# Mutating a nanobody against a bacterial response regulator

The surface covered by this nanobody consisted of the target's N-terminal stretch, neighbouring loops and the ends of nearby helices, a mixture of charged and nonpolar side chains. The target was a two-component system response regulator from the Bacteroidota/Chlorobiota group, possibly a single domain of it.

Target sequence: MPFRKKKVLIIEDEDSVRLVNARAVSFAGFEAITAQSAEEGLALALREPVRLILLDIMMPGKSGFEMLRELHASPATRDIPVVVLSALSSASDQETARLNGASAFLVKPVGVKELQAVLKKHLGASMESDASG

Starting nanobody: EVQLQESGGGLVQAGGSLRLSCAASGRTSRIAVTGWFRQAPGKEREFVAEISSSGGSTYYADSVKGRFTISRDNAKNTVYLQMNSLKPEDTAVYYCAAETYGYGDKVYWGQGTQVTVSS

In silico complex, binder last:
Amino acid sequence: MPFRKKKVLIIEDEDSVRLVNARAVSFAGFEAITAQSAEEGLALALREPVRLILLDIMMPGKSGFEMLRELHASPATRDIPVVVLSALSSASDQETARLNGASAFLVKPVGVKELQAVLKKHLGASMESDASG
Amino acid sequence: EVQLQESGGGLVQAGGSLRLSCAASGRTSRIAVTGWFRQAPGKEREFVAEISSSGGSTYYADSVKGRFTISRDNAKNTVYLQMNSLKPEDTAVYYCAAETYGYGDKVYWGQGTQVTVSS
Repeated sequence: MPFRKKKVLIIEDEDSVRLVNARAVSFAGFEAITAQSAEEGLALALREPVRLILLDIMMPGKSGFEMLRELHASPATRDIPVVVLSALSSASDQETARLNGASAFLVKPVGVKELQAVLKKHLGASMESDASG
Repeated sequence: EVQLQESGGGLVQAGGSLRLSCAASGRTSRIAVTGWFRQAPGKEREFVAEISSSGGSTYYADSVKGRFTISRDNAKNTVYLQMNSLKPEDTAVYYCAAETYGYGDKVYWGQGTQVTVSS
């Protein structure tokens, strides 16, 4: 029997997109927790055992790249994979996300199957390793 | 590439206490959560407790809540299970397990340590 279901934090200010992403996370076999802002998202990432972050880079207020830098700077959150979601598709924006610690970059609109594939790639869920002899 | 070594098991009278240790080595910075599982004779392996790599989140099975405490010392890469008010039904092989961040669904297991609680 594995550990508790892995928590995926969704940081997205738009209600309809946040709900769709939360449902996709749940169908992939993970627990969705949500934040409407970067500030709320950072607080949750520090308080909850978050295993992956879906970050909408285009939120009002604090820039998503600034959020990436903050997550990377703190030992408590540095190792959490961050998948950036963005309407921006330029190579420059994708490279900036990568340099600031993003584990993947997905251009919106993101299909449910594409999102689930990225989640399973980074978190797994289909096989357990057993080192007992 | 994470190795786990349990220690601290043994024989103890009902009502007594033991502290189990799980020392991690290898790529320990990748560990997201560490926990304890146990398997009693003739039974399925069951969850006991888990702790996040930061130590800020703990979770316990109902059967041990209030009696067992999981904790960690990050400087030593070691997770502890303090077991108080032990009962004969706590008799089992206790396994340490760790799950890593990122690519794949990797769970690493120790060899197990026997805990026997006599009445």

All structures and binding effects here were computed, not measured. Numbering runs sequentially along each chain, without an antibody scheme.

At the start, binder V33, F37, E50, A97, E99 and V107 surrounded target F3, while binder E99 and D105 formed salt bridges with the target's basic side chains. Each variant was made from, and compared with, the best design so far: the incumbent.

## G to V at position 35

This CDR1 mutation was predicted to be severely damaging. Binder G35 had only grazed target F3, and the variant could not be placed reliably on the target. A branched side chain may have crowded the space beside the ring.

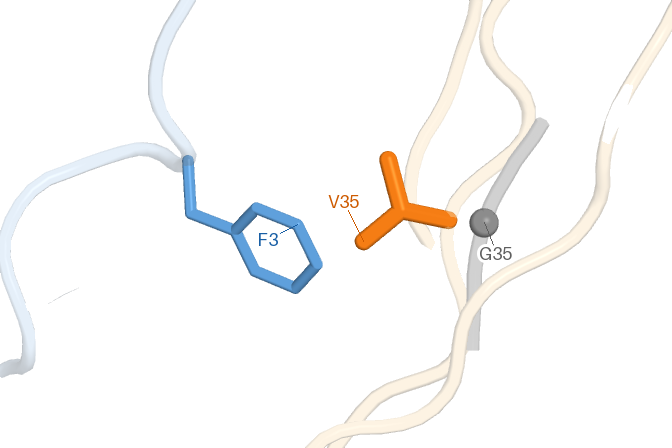
G to V at position 35 beside target F3, with the old side chain gray, the new one orange and target residues blue. Here and below, any dashes link polar atoms that lie close in one sampled model; the text counts only contacts that most of the models share.

## E to L at position 50

Computed binding fell sharply with this CDR2 mutation. Binder E50 had lain against target F3 and R4 and hydrogen-bonded to the R4 backbone. Leucine's side chain cannot make that bond, which may explain why no dependable complex emerged.

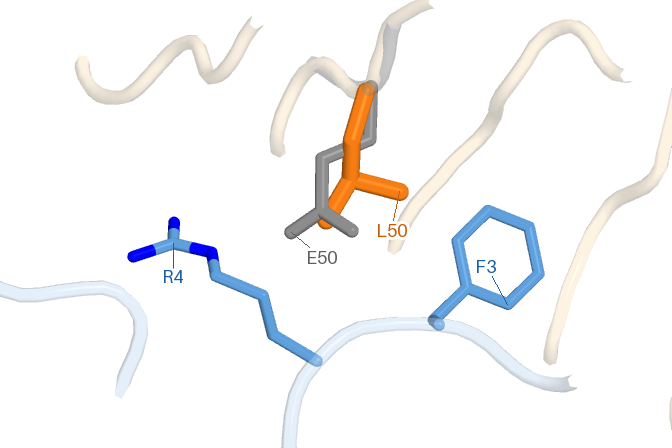
E to L at position 50, overlaid on the earlier pose, with target F3 and R4.

## G to Y at positions 35 and 104

The modelled interface deteriorated badly, leaving no trustworthy pose. Binder G35 had brushed target F3, while G104 in CDR3 had no consistent partner. Crowding at 35 would fit the valine result, but either tyrosine could have been responsible.

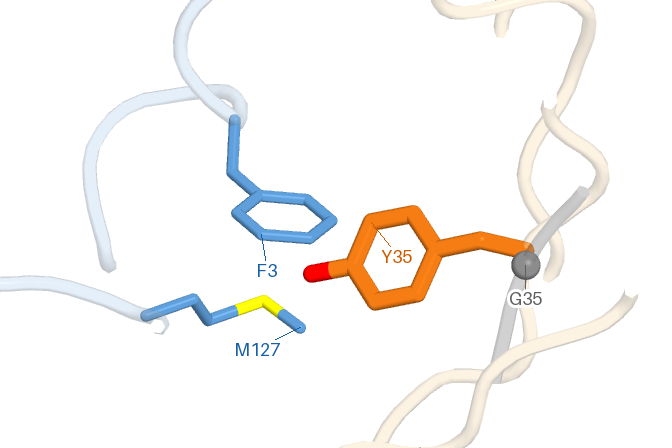
G to Y at position 35, with target F3 and M127.

## G to I at position 104

Isoleucine was predicted to be tolerated, with little change. Neither residue kept a steady hold on the target, so the added bulk apparently had room but nothing to grip. The starting design remained the incumbent.

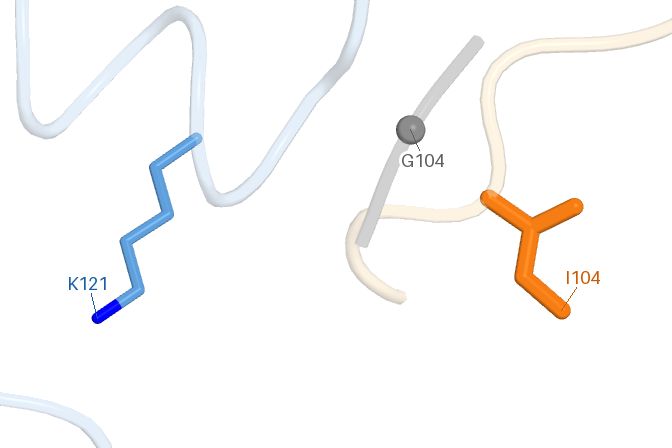
G to I at position 104, near target K121.

## T to V at position 100

This CDR3 mutation was predicted to be advantageous and was carried forward. Binder T100 had hydrogen-bonded through its backbone to target R51, whereas V100 scarcely reached it. Elsewhere, binder F47 gained packing on target M1, Y101 met target P81, and S57 hydrogen-bonded to target R4. Replacing a hydroxyl with a methyl may have helped indirectly, by resettling the binder.

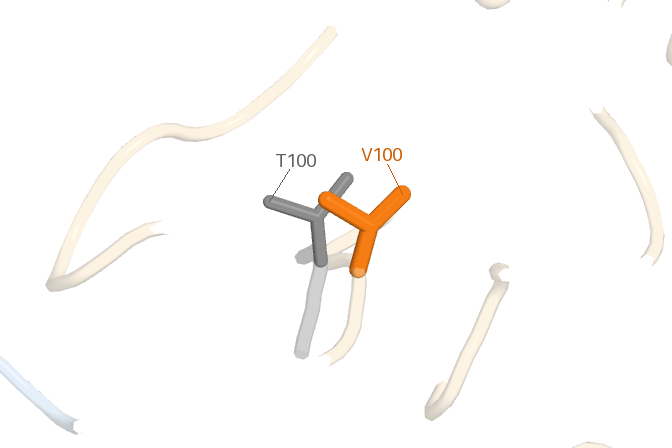
T to V at position 100, with no target residue close enough to draw.

## S to M at position 29 and G to Y at position 104

The modelled interaction became much weaker. In CDR1, binder S29 had skimmed target D79, while M29 rested on target P75. In this incumbent, binder G104 made backbone hydrogen bonds to target K6 and H122; Y104 held no stable contact. The pose shifted, and binder S57 lost its bond to target R4. New contacts elsewhere evidently did not compensate, though neither mutation could be blamed alone.

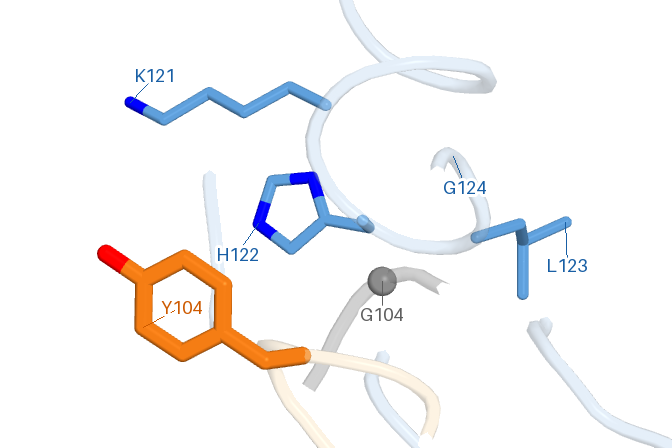
G to Y at position 104, with target K121, H122, L123 and G124.

## T to H at position 34 and G to Y at position 104

Together these were expected to hurt greatly. Binder T34 in CDR1 had lightly touched target F3, G104 had bonded to target K6 and H122, and the variant had no credible pose. Tyrosine at 104 was again suspect, but had not been tested alone.

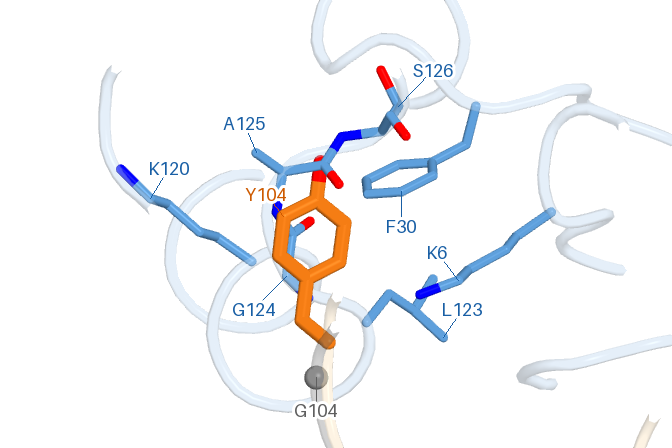
G to Y at position 104, overlaid on the earlier pose, with target K6, L123 and G124.

## G to K at position 104 and D to P at position 105

Computed binding dropped steeply, and the binder's placement became uncertain. Binder G104 had supplied its backbone bonds, and D105 had leaned on target G124. Lysine brought positive charge toward a basic patch, while proline removed an acid and constrained the loop; either could have disrupted the fit.

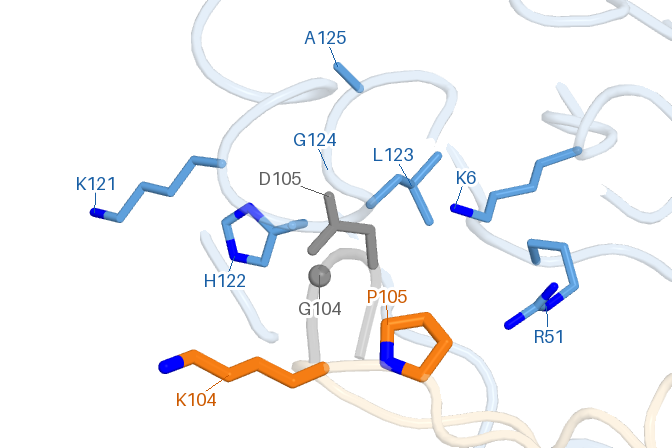
G to K at position 104 and D to P at position 105, with target K6, R51, H122 and G124.

## E to Y at position 50

Tyrosine was predicted to be highly damaging. Here binder E50 had added a salt bridge with target R4 to its packing and backbone bond, and Y50 yielded no convincing complex. Like leucine, tyrosine lacked the carboxylate that probably suited this site.

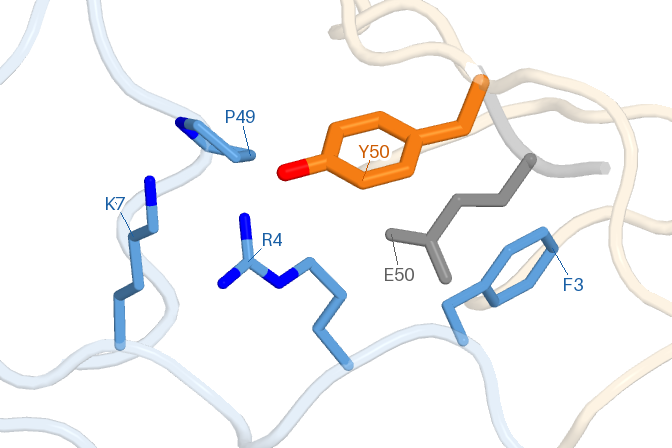
E to Y at position 50, with target F3, R4, K7 and P49.

## Y to R at position 59

The modelled interface deteriorated markedly with this CDR2 mutation. Binder Y59 had packed against target R4; R59 did too, but placed two positive charges together. Repulsion may have gone uncompensated in this setting, although binder V100 gained a backbone bond to target R51.

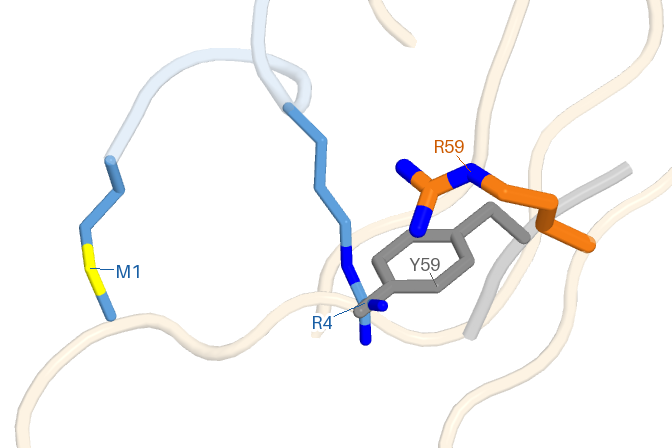
Y to R at position 59, with target M1 and R4.

## A to G at position 98

Removing this CDR3 methyl group was expected to hurt considerably. Binder A98 had made marginal contact with target F3, and G98 made no steady contact. Other contacts formed, but binder G104 lost its backbone bond to target H122. Alanine may have helped hold the loop's shape.

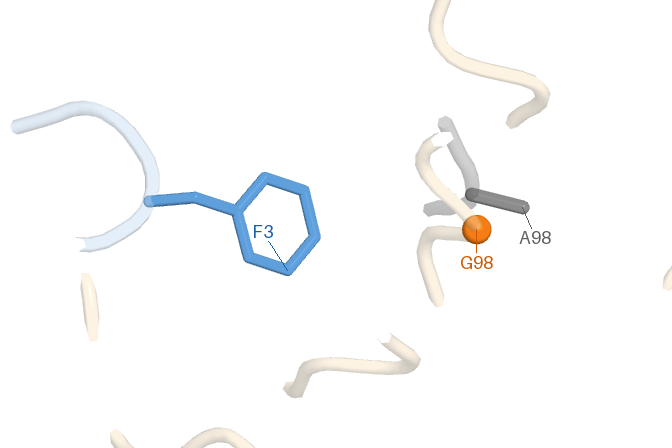
A to G at position 98, beside target F3.

## S to V at position 54

Computed binding went up, and this variant became the incumbent. Binder S54 in CDR2 had no regular partner, whereas V54 packed against target L46, plausibly a favorable meeting of nonpolar groups. Binder S52 took over contact with target P49 from S57, which also lost its bond to target R4.

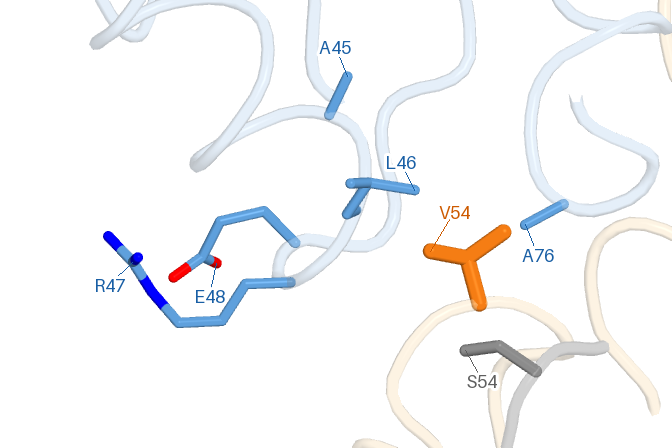
S to V at position 54, with target A45, L46 and R47.

## E to S at position 50

The modelled interaction weakened greatly. Binder S50 still touched target F3 but lost all of glutamate's contacts with target R4, and binder F37 left target P2. Extra packing by binder F47 and V54 did not make up the difference. With even a small polar residue faring poorly, glutamate's reach and charge seemed important.

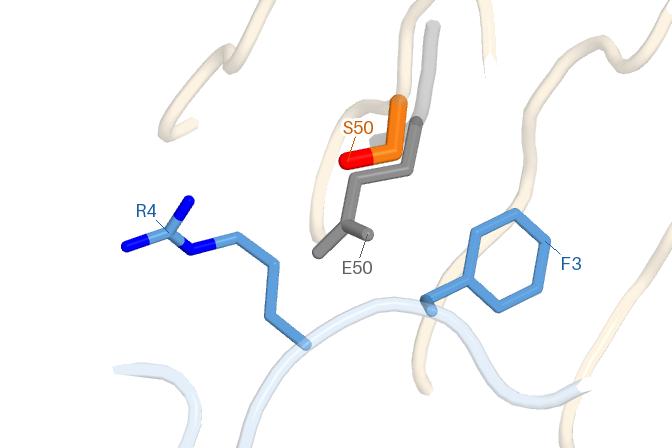
E to S at position 50, with target F3 and R4.

## Y to R at position 59 and Y to H at position 103

This pair was expected to help, and both mutations were kept. Binder R59 again lay against target R4, like charge included, but now also hydrogen-bonded to the target P2 backbone. In CDR3, H103 only brushed target H122, as Y103 had. Binder R30 gained contact with target D79, V54 reached target R47, and S57 recovered its bond to target R4.

The P2 bond may have offset the repulsion. However, both H103 and V54 distinguished this variant from the earlier arginine one, so the reversal could not be assigned to one mutation.

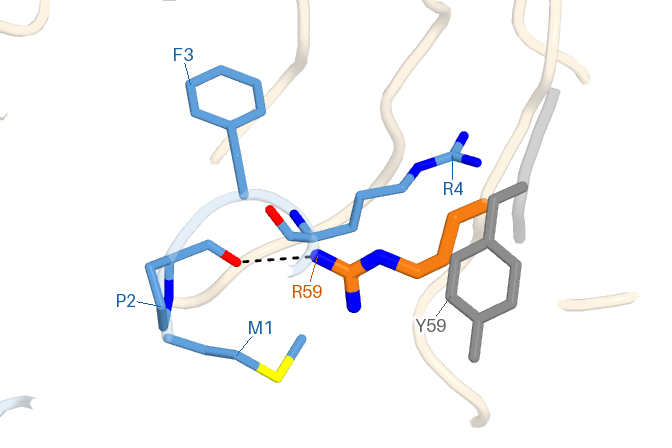
Y to R at position 59, with target M1, P2, F3 and R4.

## A to M at position 98 and D to N at position 105

Computed binding went down substantially. Binder M98, like alanine, hardly touched target F3. Binder D105 had formed a salt bridge with target K6 and bonded to the A125 backbone; neutral N105 instead bonded to target R51 and the H122 backbone. Binder R30, Y101 and G104 also lost contacts. The missing charge was a plausible cause, but methionine could have contributed.

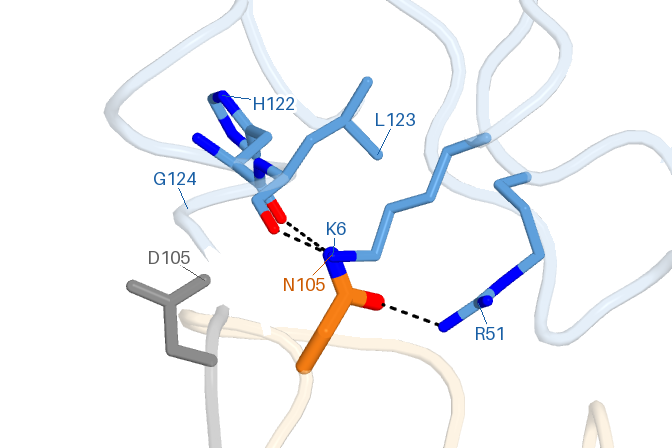
D to N at position 105, with the old binder overlaid on the new pose, near target K6, R51 and H122.

## R to S at position 30 and G to R at position 55

The modelled interaction got weaker. Binder R30 in CDR1 had formed a salt bridge with target D79, which S30 barely reached. In CDR2, R55 pressed against target R47, which G55 had only skimmed, and binder R59 lost its bond to target P2. Either the lost bonds or the adjacent positive charges could explain the decline.

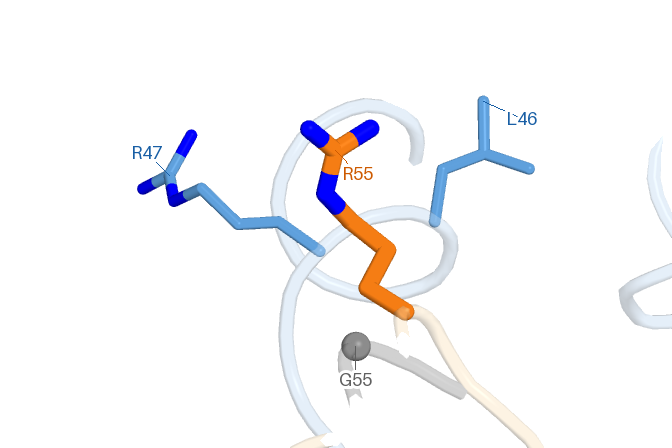
G to R at position 55, with target L46 and R47.

## The resulting design

The best design carried T to V at position 100, S to V at position 54, Y to R at position 59 and Y to H at position 103. Its predicted binding was far better than the start's, with a confidently modelled interface.

Final nanobody: EVQLQESGGGLVQAGGSLRLSCAASGRTSRIAVTGWFRQAPGKEREFVAEISSVGGSTRYADSVKGRFTISRDNAKNTVYLQMNSLKPEDTAVYYCAAEVYGHGDKVYWGQGTQVTVSS

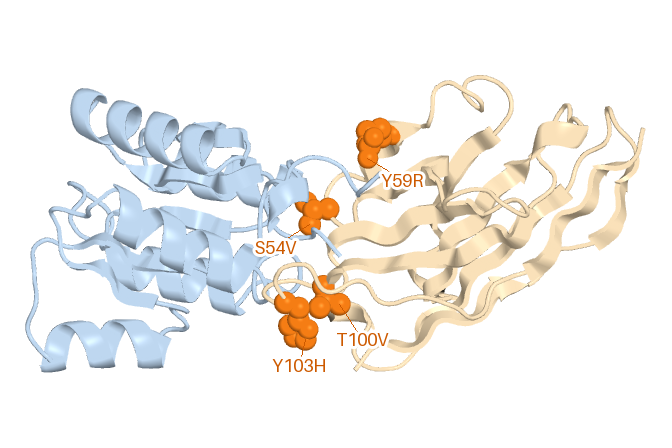
The final complex, with the target pale blue, the binder pale orange and side chains differing from the start as orange spheres.

## What the predictions favored

The predictions favored a close enclosure for target F3, built from binder V33, F37, A97 and E99, with glycine at 35 and alanine at 98 left alone. Acids suited the target's basic residues: binder E50 for R4, E99 for R51 and D105 for K6. The evidence was firmest for E50, where every replacement was predicted to be very damaging.

Around this centre, the models favored a small nonpolar side chain at binder 54 for target L46, and valine at 100, apparently for indirect reasons. They retained binder R30 opposite target D79, aromatic Y101 against target I80 and P81, and G104 for its backbone bonds, although isoleucine was tolerated before those bonds appeared.

The changes to avoid were added bulk at 35, loss of the acid at 50 and, less certainly, tyrosine at 104 or loss of the charges at 30 and 105. Arginine at 59 was favored only alongside V54 and H103, where it also bonded to the target's backbone.